# Fitting a nanobody to a bacterial PC4-domain protein

The starting design is a 125-residue nanobody lying across the strands of its target, a bacterial transcriptional coactivator p15 (PC4) C-terminal domain-containing protein.

Target: MRFEFERSATEKLVIEDTEYKGRELVTLRIYFLADNEEWLPTKKGVTFKREQLEEVLAALTKIKNGG

Starting nanobody: EVQLVESGGGLVQPGGSLRLSCAASGVTGLVIVTGWFRQAPGKGREFVATHDGSTASGRTNYADSVKGRFTISRDNAGNSVYLQMNSLRAEDTAVYYCLFIEFDEGNLDDVNYYWGQGTQVTVSS

Predicted starting complex, target first:
């Protein structure tokens, strides 16, 4: 699954799941528009194990609600 | 050490076909993008095609100038990427570079870009 959020005309945030050596991962990464035709990943991102997803969601929910 | 070896370039008549290959060795991380860029004399490097995904099941994208004529593919192991070029035109004359982008094995937050040395394609009438 892949979700994309525009940040500017030339950057977007990509949230997606993936797999590496049998481990399920979730990535949040900035992609840059190259040559006005293709989005490529930048060094700005983080990858975490899918099993951490519940903890991440709990933290984000607290932030959304003001603490 | 990562090494990318391109092959398949050459001289061809307009309307002809070529198949470029790029074989990677030493890549240990999670390859997330493979692709081809090209550079004609006196011009900057320009996008041709990408395959966005870890193996054969992925998303492809093409520059408008090559859509319908070029096809990118990747082998099942993911260590080779190919560009089938059909209906070649003089404006396709360029040095073609393969690109591998990986999340680093030791730190999946890091992104490494690897470029090949290039293979010359000349389309001459």
């Amino acid at each position: 699954m892949r979700f994309e959020f525009e940040r500017s005309a030339t950057e977007k945030l990509v949230i997606e799941d993936t797999e590496y050596k049998g481990r399920e991962l979730v990535t949040l990464r900035i992609y840059f528009l190259a040559d006005n035709e293709e989005w490529l990943p930048t060094k700005k991102g983080v990858t975490f194990k899918r099993e951490q997803l519940e903890e991440v969601l709990a933290a984000l929910t607290k932030i959304k609600n003001g603490g | 050490e990562v090494q990318l070896v391109e092959s398949g370039g050459g001289l061809v008549q307009p309307g002809g076909s070529l198949r470029l290959s790029c074989a990677a060795s030493g890549v240990t991380g999670l390859v997330i993008v493979t692709g081809w860029f090209r550079q004609a004399p006196g011009k900057g490097r320009e996008f041709v095609a990408t395959h966005d995904g870890s193996t054969a099941s992925g998303r492809t994208n093409y520059a408008d100038s090559v859509k319908g004529r070029f096809t990118i593919s990747r082998d099942n192991a993911g260590n080779s990427v190919y560009l089938q070029m059909n209906s070649l035109r003089a404006e396709d004359t360029a040095v073609y570079y393969c690109l591998f982008i990986e999340f680093d094995e030791g730190n999946l937050d890091d992104v490494n870009y690897y470029w090949g040395q290039g293979t010359q394609v000349t389309v001459s009438s």

Numbering runs sequentially along each chain. The nanobody's CDR3 loop reaches target R29, T47 and the stretch from L40 to K43. CDR1 rests against target Y20 and P41, while CDR2 and the framework gather around target E38. All structures and outcomes are computed rather than measured, with each effect inferred by comparing predicted interfaces.

Every replacement is in the nanobody. Each mutant is compared with the parent, the best design so far, and only improvements carry forward.

## CDR3 and the charged contacts

Problem: Does D109L give better predicted affinity than the parent has?

Solution: No, far poorer. In CDR3, D109 lies against target V46 and hydrogen-bonds with R29 and the T47 backbone. The leucine mutant cannot be placed reliably, suggesting that this site disfavors a larger, nonpolar side chain.

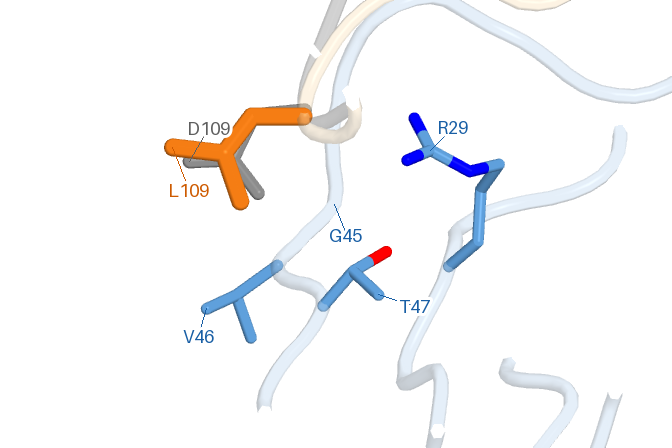
D109L beside target R29, V46 and T47, with the old side chain gray, the new one orange and target residues blue. Dashes in these pictures mark polar contacts in a single prediction; the text counts only contacts that most of the models share.

Problem: Is the R59Y mutant expected to bind more tightly?

Solution: No, less tightly. R59 in CDR2 forms a salt bridge with target E16 and leans on target R2 despite their like charges. Tyrosine cannot keep that bridge, which may explain the mutant's uncertain pose.

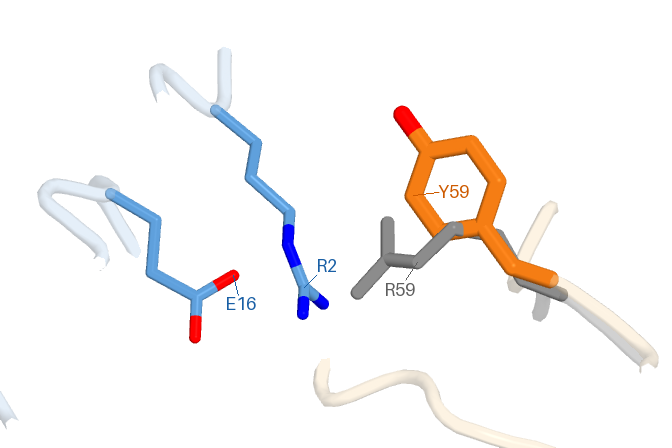
R59Y with target R2 and E16.

Problem: Is the E105D mutant predicted to bind more strongly?

Solution: No, it appears comparable. The shorter acid keeps CDR3's salt bridge to target K21 and adds a hydrogen bond to Y20, without evident benefit.

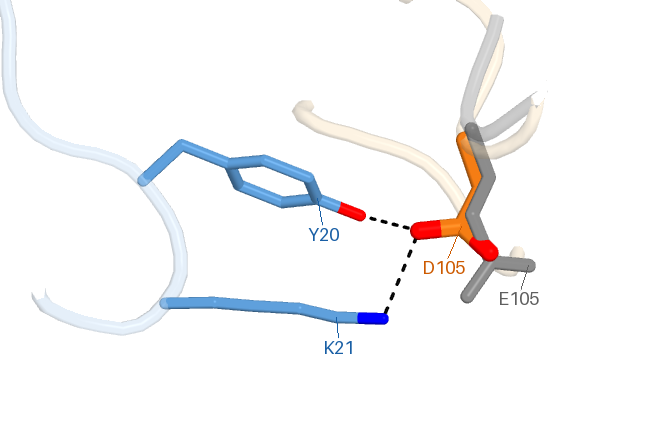
E105D near target Y20 and K21.

Problem: Does Y113S improve the computed affinity?

Solution: No, it lowers it. Y113 in CDR3 covers target L40 and hydrogen-bonds to the P41 backbone. Serine is probably too short for either job, and no dependable pose emerges.

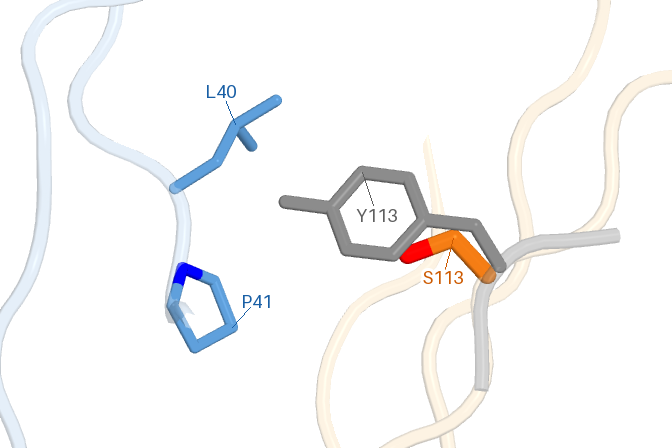
Y113S beside target L40 and P41.

Problem: Do T55I and D109S together tighten the modelled binding?

Solution: Yes, and this mutant becomes the parent. S109 keeps the aspartate's contacts with target R29, V46 and T47, while CDR2 position 55 has no steady partner before or after. Some contacts elsewhere disappear, including nanobody V33 against target P41, so the contacts do not explain the gain.

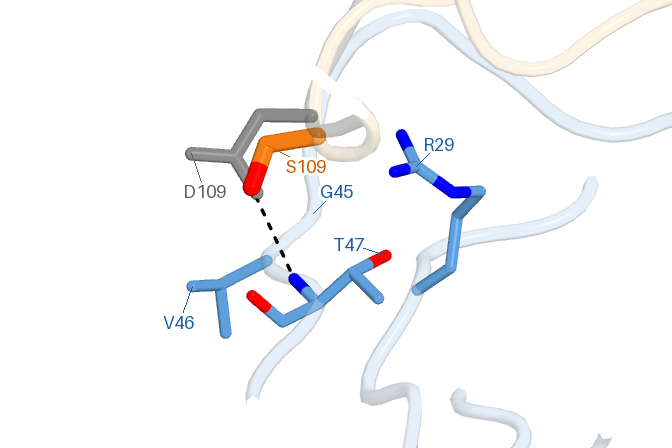
D109S among target R29, V46 and T47.

Problem: Is the S109G, D110E mutant predicted to bind more strongly?

Solution: No, it appears far weaker, with no trustworthy pose. Nanobody D110 only grazes target R29, whereas S109 bonds with target R29 and T47. Glycine might loosen CDR3, but the two effects cannot be separated.

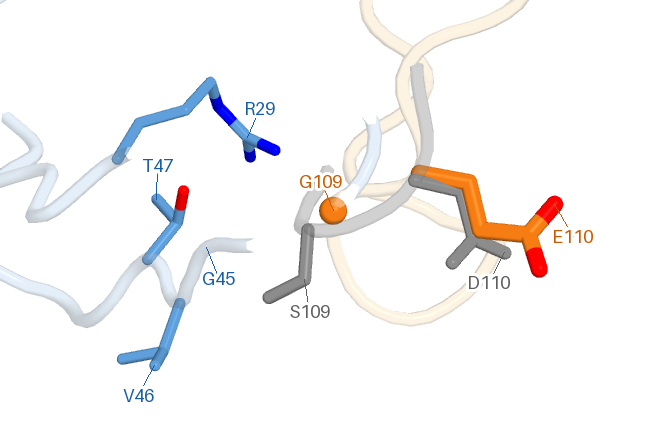
S109G and D110E with target R29, V46 and T47.

## Around target Y20 and P41

Problem: Do L108Y and V111M give better predicted affinity?

Solution: No, far poorer. In CDR3, L108 nestles among target Y20, L25 and T47, and V111 rests on target R29. Either larger side chain could crowd the interface, and the mutant's placement is unresolved.

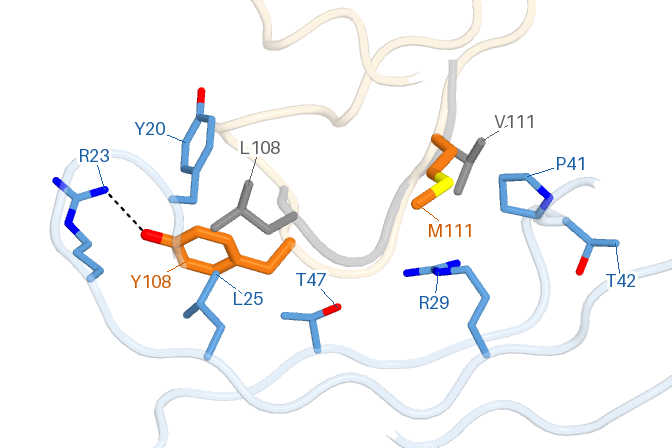
L108Y and V111M amid target Y20, L25, R29 and T47.

Problem: Is the G29E, I101E mutant expected to bind more tightly?

Solution: No, much less tightly. G29 in CDR1 skims target Y20, and I101 in CDR3 presses on target P41. A charge against that nonpolar ring is plausibly costly, though G29E may contribute and no reliable pose settles the matter.

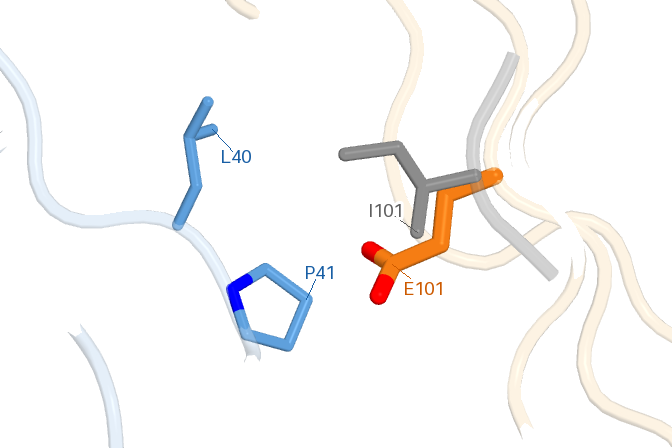
I101E near target L40 and P41, with the mutant laid onto the earlier design's pose.

Problem: Is G29S predicted to strengthen binding?

Solution: No, it appears to weaken it. Serine, like glycine, only brushes target Y20. Nanobody V33 and V111 gain contacts, but F103 loses its packing against target T27 and R29, and L108 against target L25. Perhaps glycine lets CDR1 adopt a shape that helps seat CDR3.

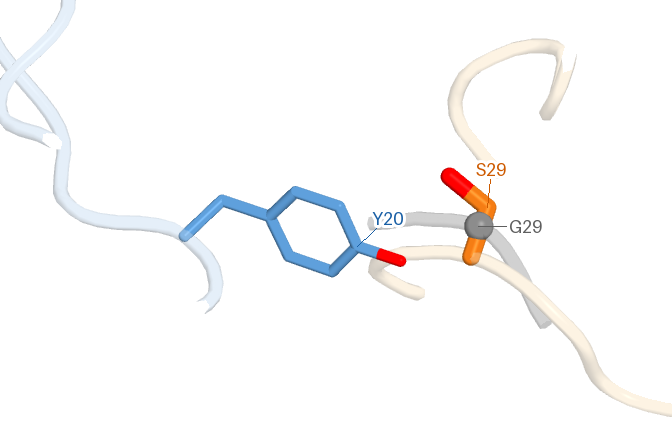
G29S next to target Y20.

Problem: Does V111L improve the computed affinity?

Solution: No, it is poorer. Leucine keeps target R29 and spreads onto P41, T42 and K43, but the backbone hydrogen bond to K43 disappears, and nanobody Y113 loses its packing on target L40. These losses seem to outweigh the broader contact.

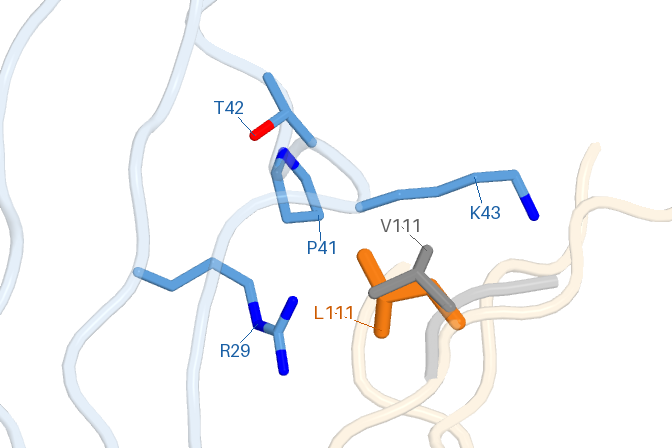
V111L with target R29, P41, T42 and K43.

Problem: Do L30N and R59E tighten the modelled binding?

Solution: No, they loosen it greatly, leaving the pose in doubt. In the parent, L30 lies against target Y20 and R59 against target R2. Glutamate might seem a better partner for R2, but losing leucine's nonpolar contact, losing arginine, or both apparently costs more.

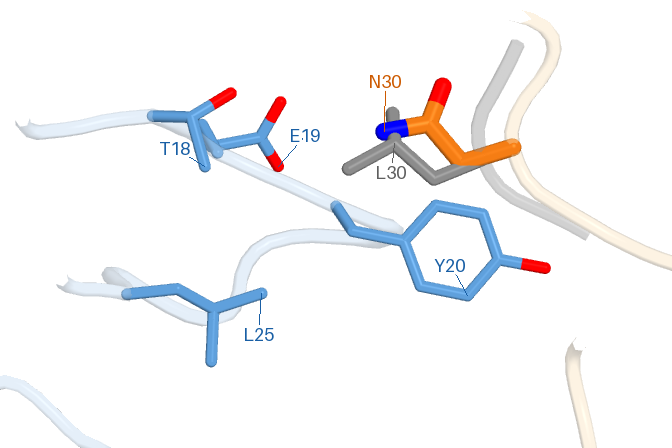
L30N near target T18, Y20 and L25.

## The target's strands, from V46 to L40 and T18

Problem: Is the S109T mutant predicted to bind more strongly?

Solution: No, more weakly, and without a clear pose. Threonine keeps serine's hydroxyl but adds a methyl branch, which may not fit beside target V46 and T47.

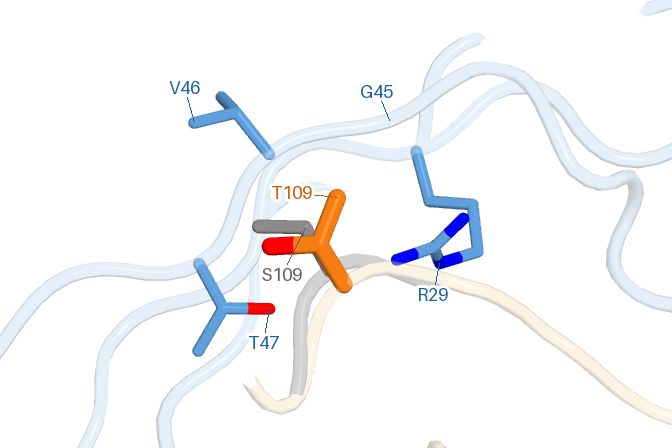
S109T beside target R29, V46 and T47.

Problem: Does V33L give better predicted affinity?

Solution: No, about equal. In CDR1, valine lightly touches target L40 and P41, and leucine just as lightly touches E38 and L40. Little seems to depend on this exchange.

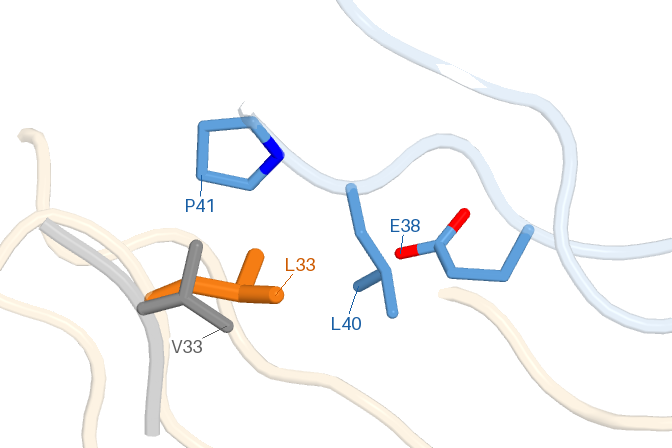
V33L with target E38, L40 and P41.

Problem: Is the S109Y mutant expected to bind more tightly?

Solution: No, far less tightly, and it cannot be positioned with confidence. An aromatic ring probably overfills the place where serine bonds with target R29 and T47, consistent with the leucine and threonine results.

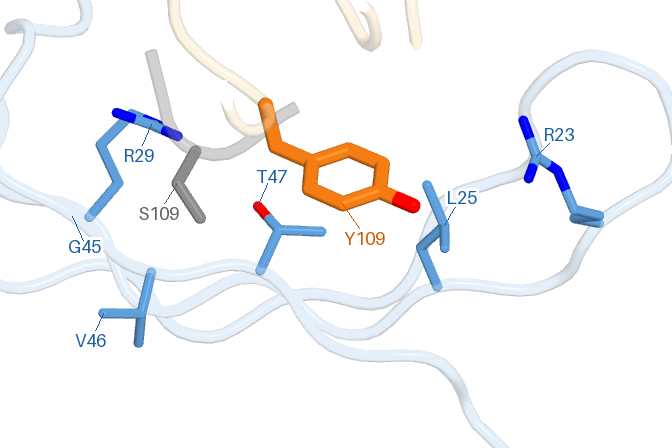
S109Y among target R23, L25, R29, V46 and T47.

Problem: Is the L30F, S109D mutant predicted to bind more strongly?

Solution: No, it appears weaker. Phenylalanine reaches target T18 as well as Y20, aspartate keeps serine's contacts, and nanobody D110 gains a salt bridge to target K43. These contacts do not account for the decline, and neither replacement can be singled out.

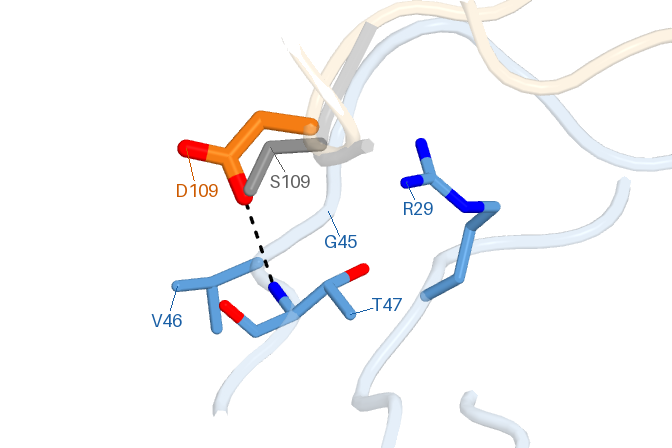
S109D with target R29, V46 and T47.

## CDR2 and the CDR3 flanks

Problem: Do S54G and Y113I improve the computed affinity?

Solution: No, it falls sharply, and the pose is unreliable. S54 in CDR2 hardly reaches target T18, while Y113 engages target L40 and P41. Given Y113S, losing tyrosine is a likely contributor, though S54G is untested alone.

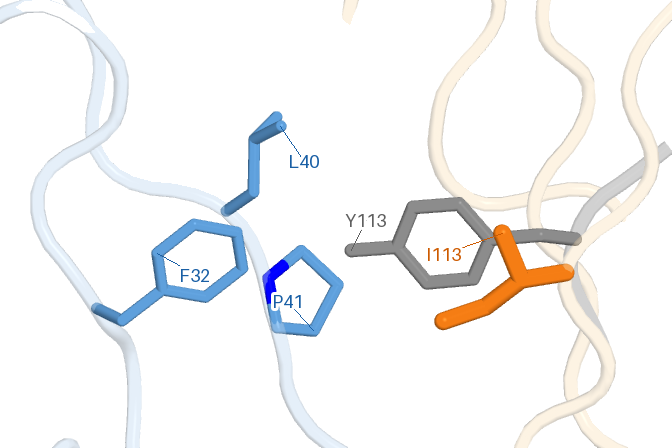
Y113I near target F32, L40 and P41.

Problem: Does D52H tighten the modelled binding?

Solution: Yes, and it carries forward. D52 in CDR2 pairs with target R2 in the starting design but has no steady partner in the parent. Histidine lies against target E38 and hydrogen-bonds to it, and probably suits this acidic neighbor better than another acid does.

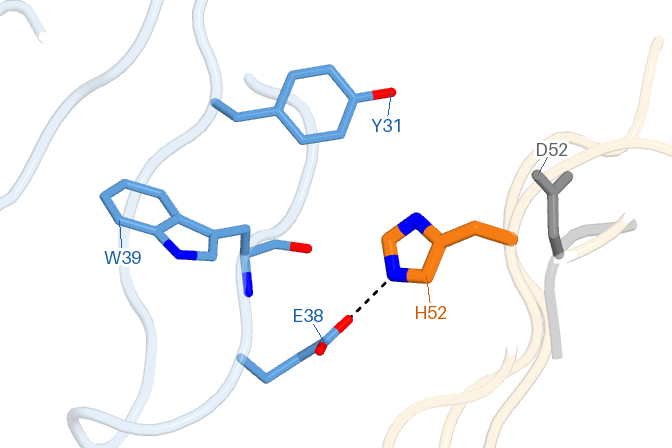
D52H beside target Y31, E38 and W39.

Problem: Is the I55T mutant predicted to bind more strongly?

Solution: No, it appears weaker, so isoleucine stays. This reversal isolates position 55 and indicates that isoleucine helps in the current parent. Neither side chain steadily touches the target, so the reason remains open.

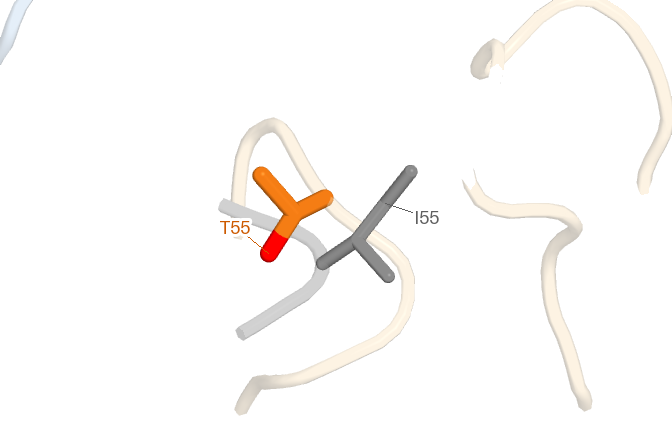
I55T, with no target residue close enough to draw.

Problem: Does F103L give better predicted affinity than the parent has?

Solution: Yes, and it is kept. In CDR3, phenylalanine rests on target T27 and R29, whereas leucine only grazes them and T47. Lighter contact does not itself explain the gain, although a smaller side chain may let the loop settle more easily.

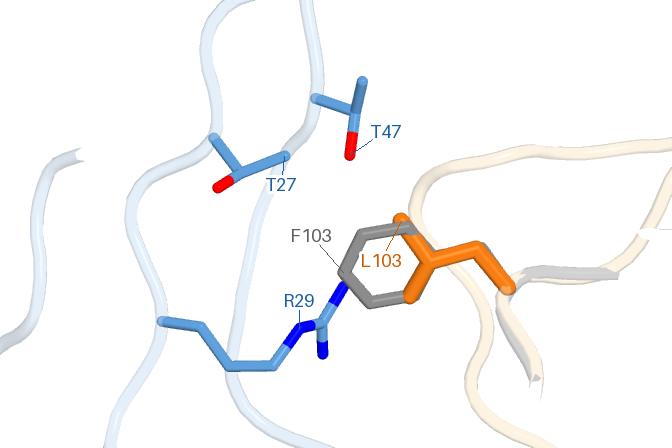
F103L with target T27, R29 and T47.

## The whole interface

The best design carries D52H, T55I, F103L and D109S. Its interface is modelled with confidence, and its predicted binding is far better than the starting design's.

Final nanobody: EVQLVESGGGLVQPGGSLRLSCAASGVTGLVIVTGWFRQAPGKGREFVATHHGSIASGRTNYADSVKGRFTISRDNAGNSVYLQMNSLRAEDTAVYYCLFIELDEGNLSDVNYYWGQGTQVTVSS

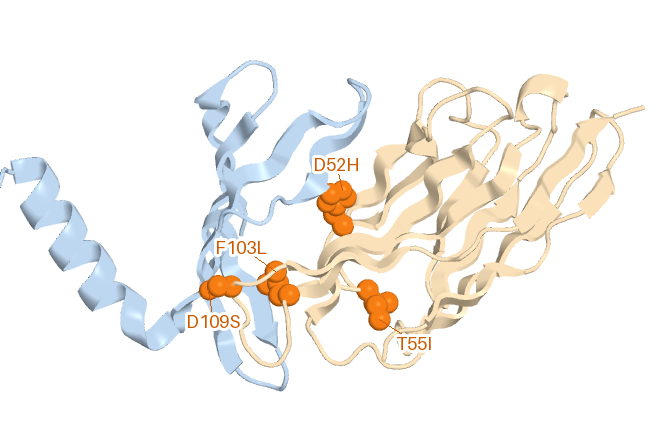
The final complex, with the target pale blue, the nanobody pale orange and side chains that differ from the start as orange spheres.

The predictions favor a CDR3 that fits closely against target R29, V46 and T47. That means a small polar residue such as serine at nanobody position 109, with leucine at 103 and 108 and valine at 111. Nanobody I32, I101 and Y113 supply nonpolar surface for target L40 and P41. Nanobody L30 covers target Y20, with glycine preferred at 29, and either acid at 105 pairs with target K21.

Target E38 is best served by hydrogen-bonding partners, here nanobody T50, H52 and N61, with framework F47 alongside. Isoleucine is favored over threonine at nanobody position 55 despite lacking steady contact.

The predictions argue against bulk or a threonine-like branch at 109, enlarging 111 or giving up tyrosine at 113. Less certainly, since these replacements come in pairs, they also disfavor polar or charged residues at 30 and 101.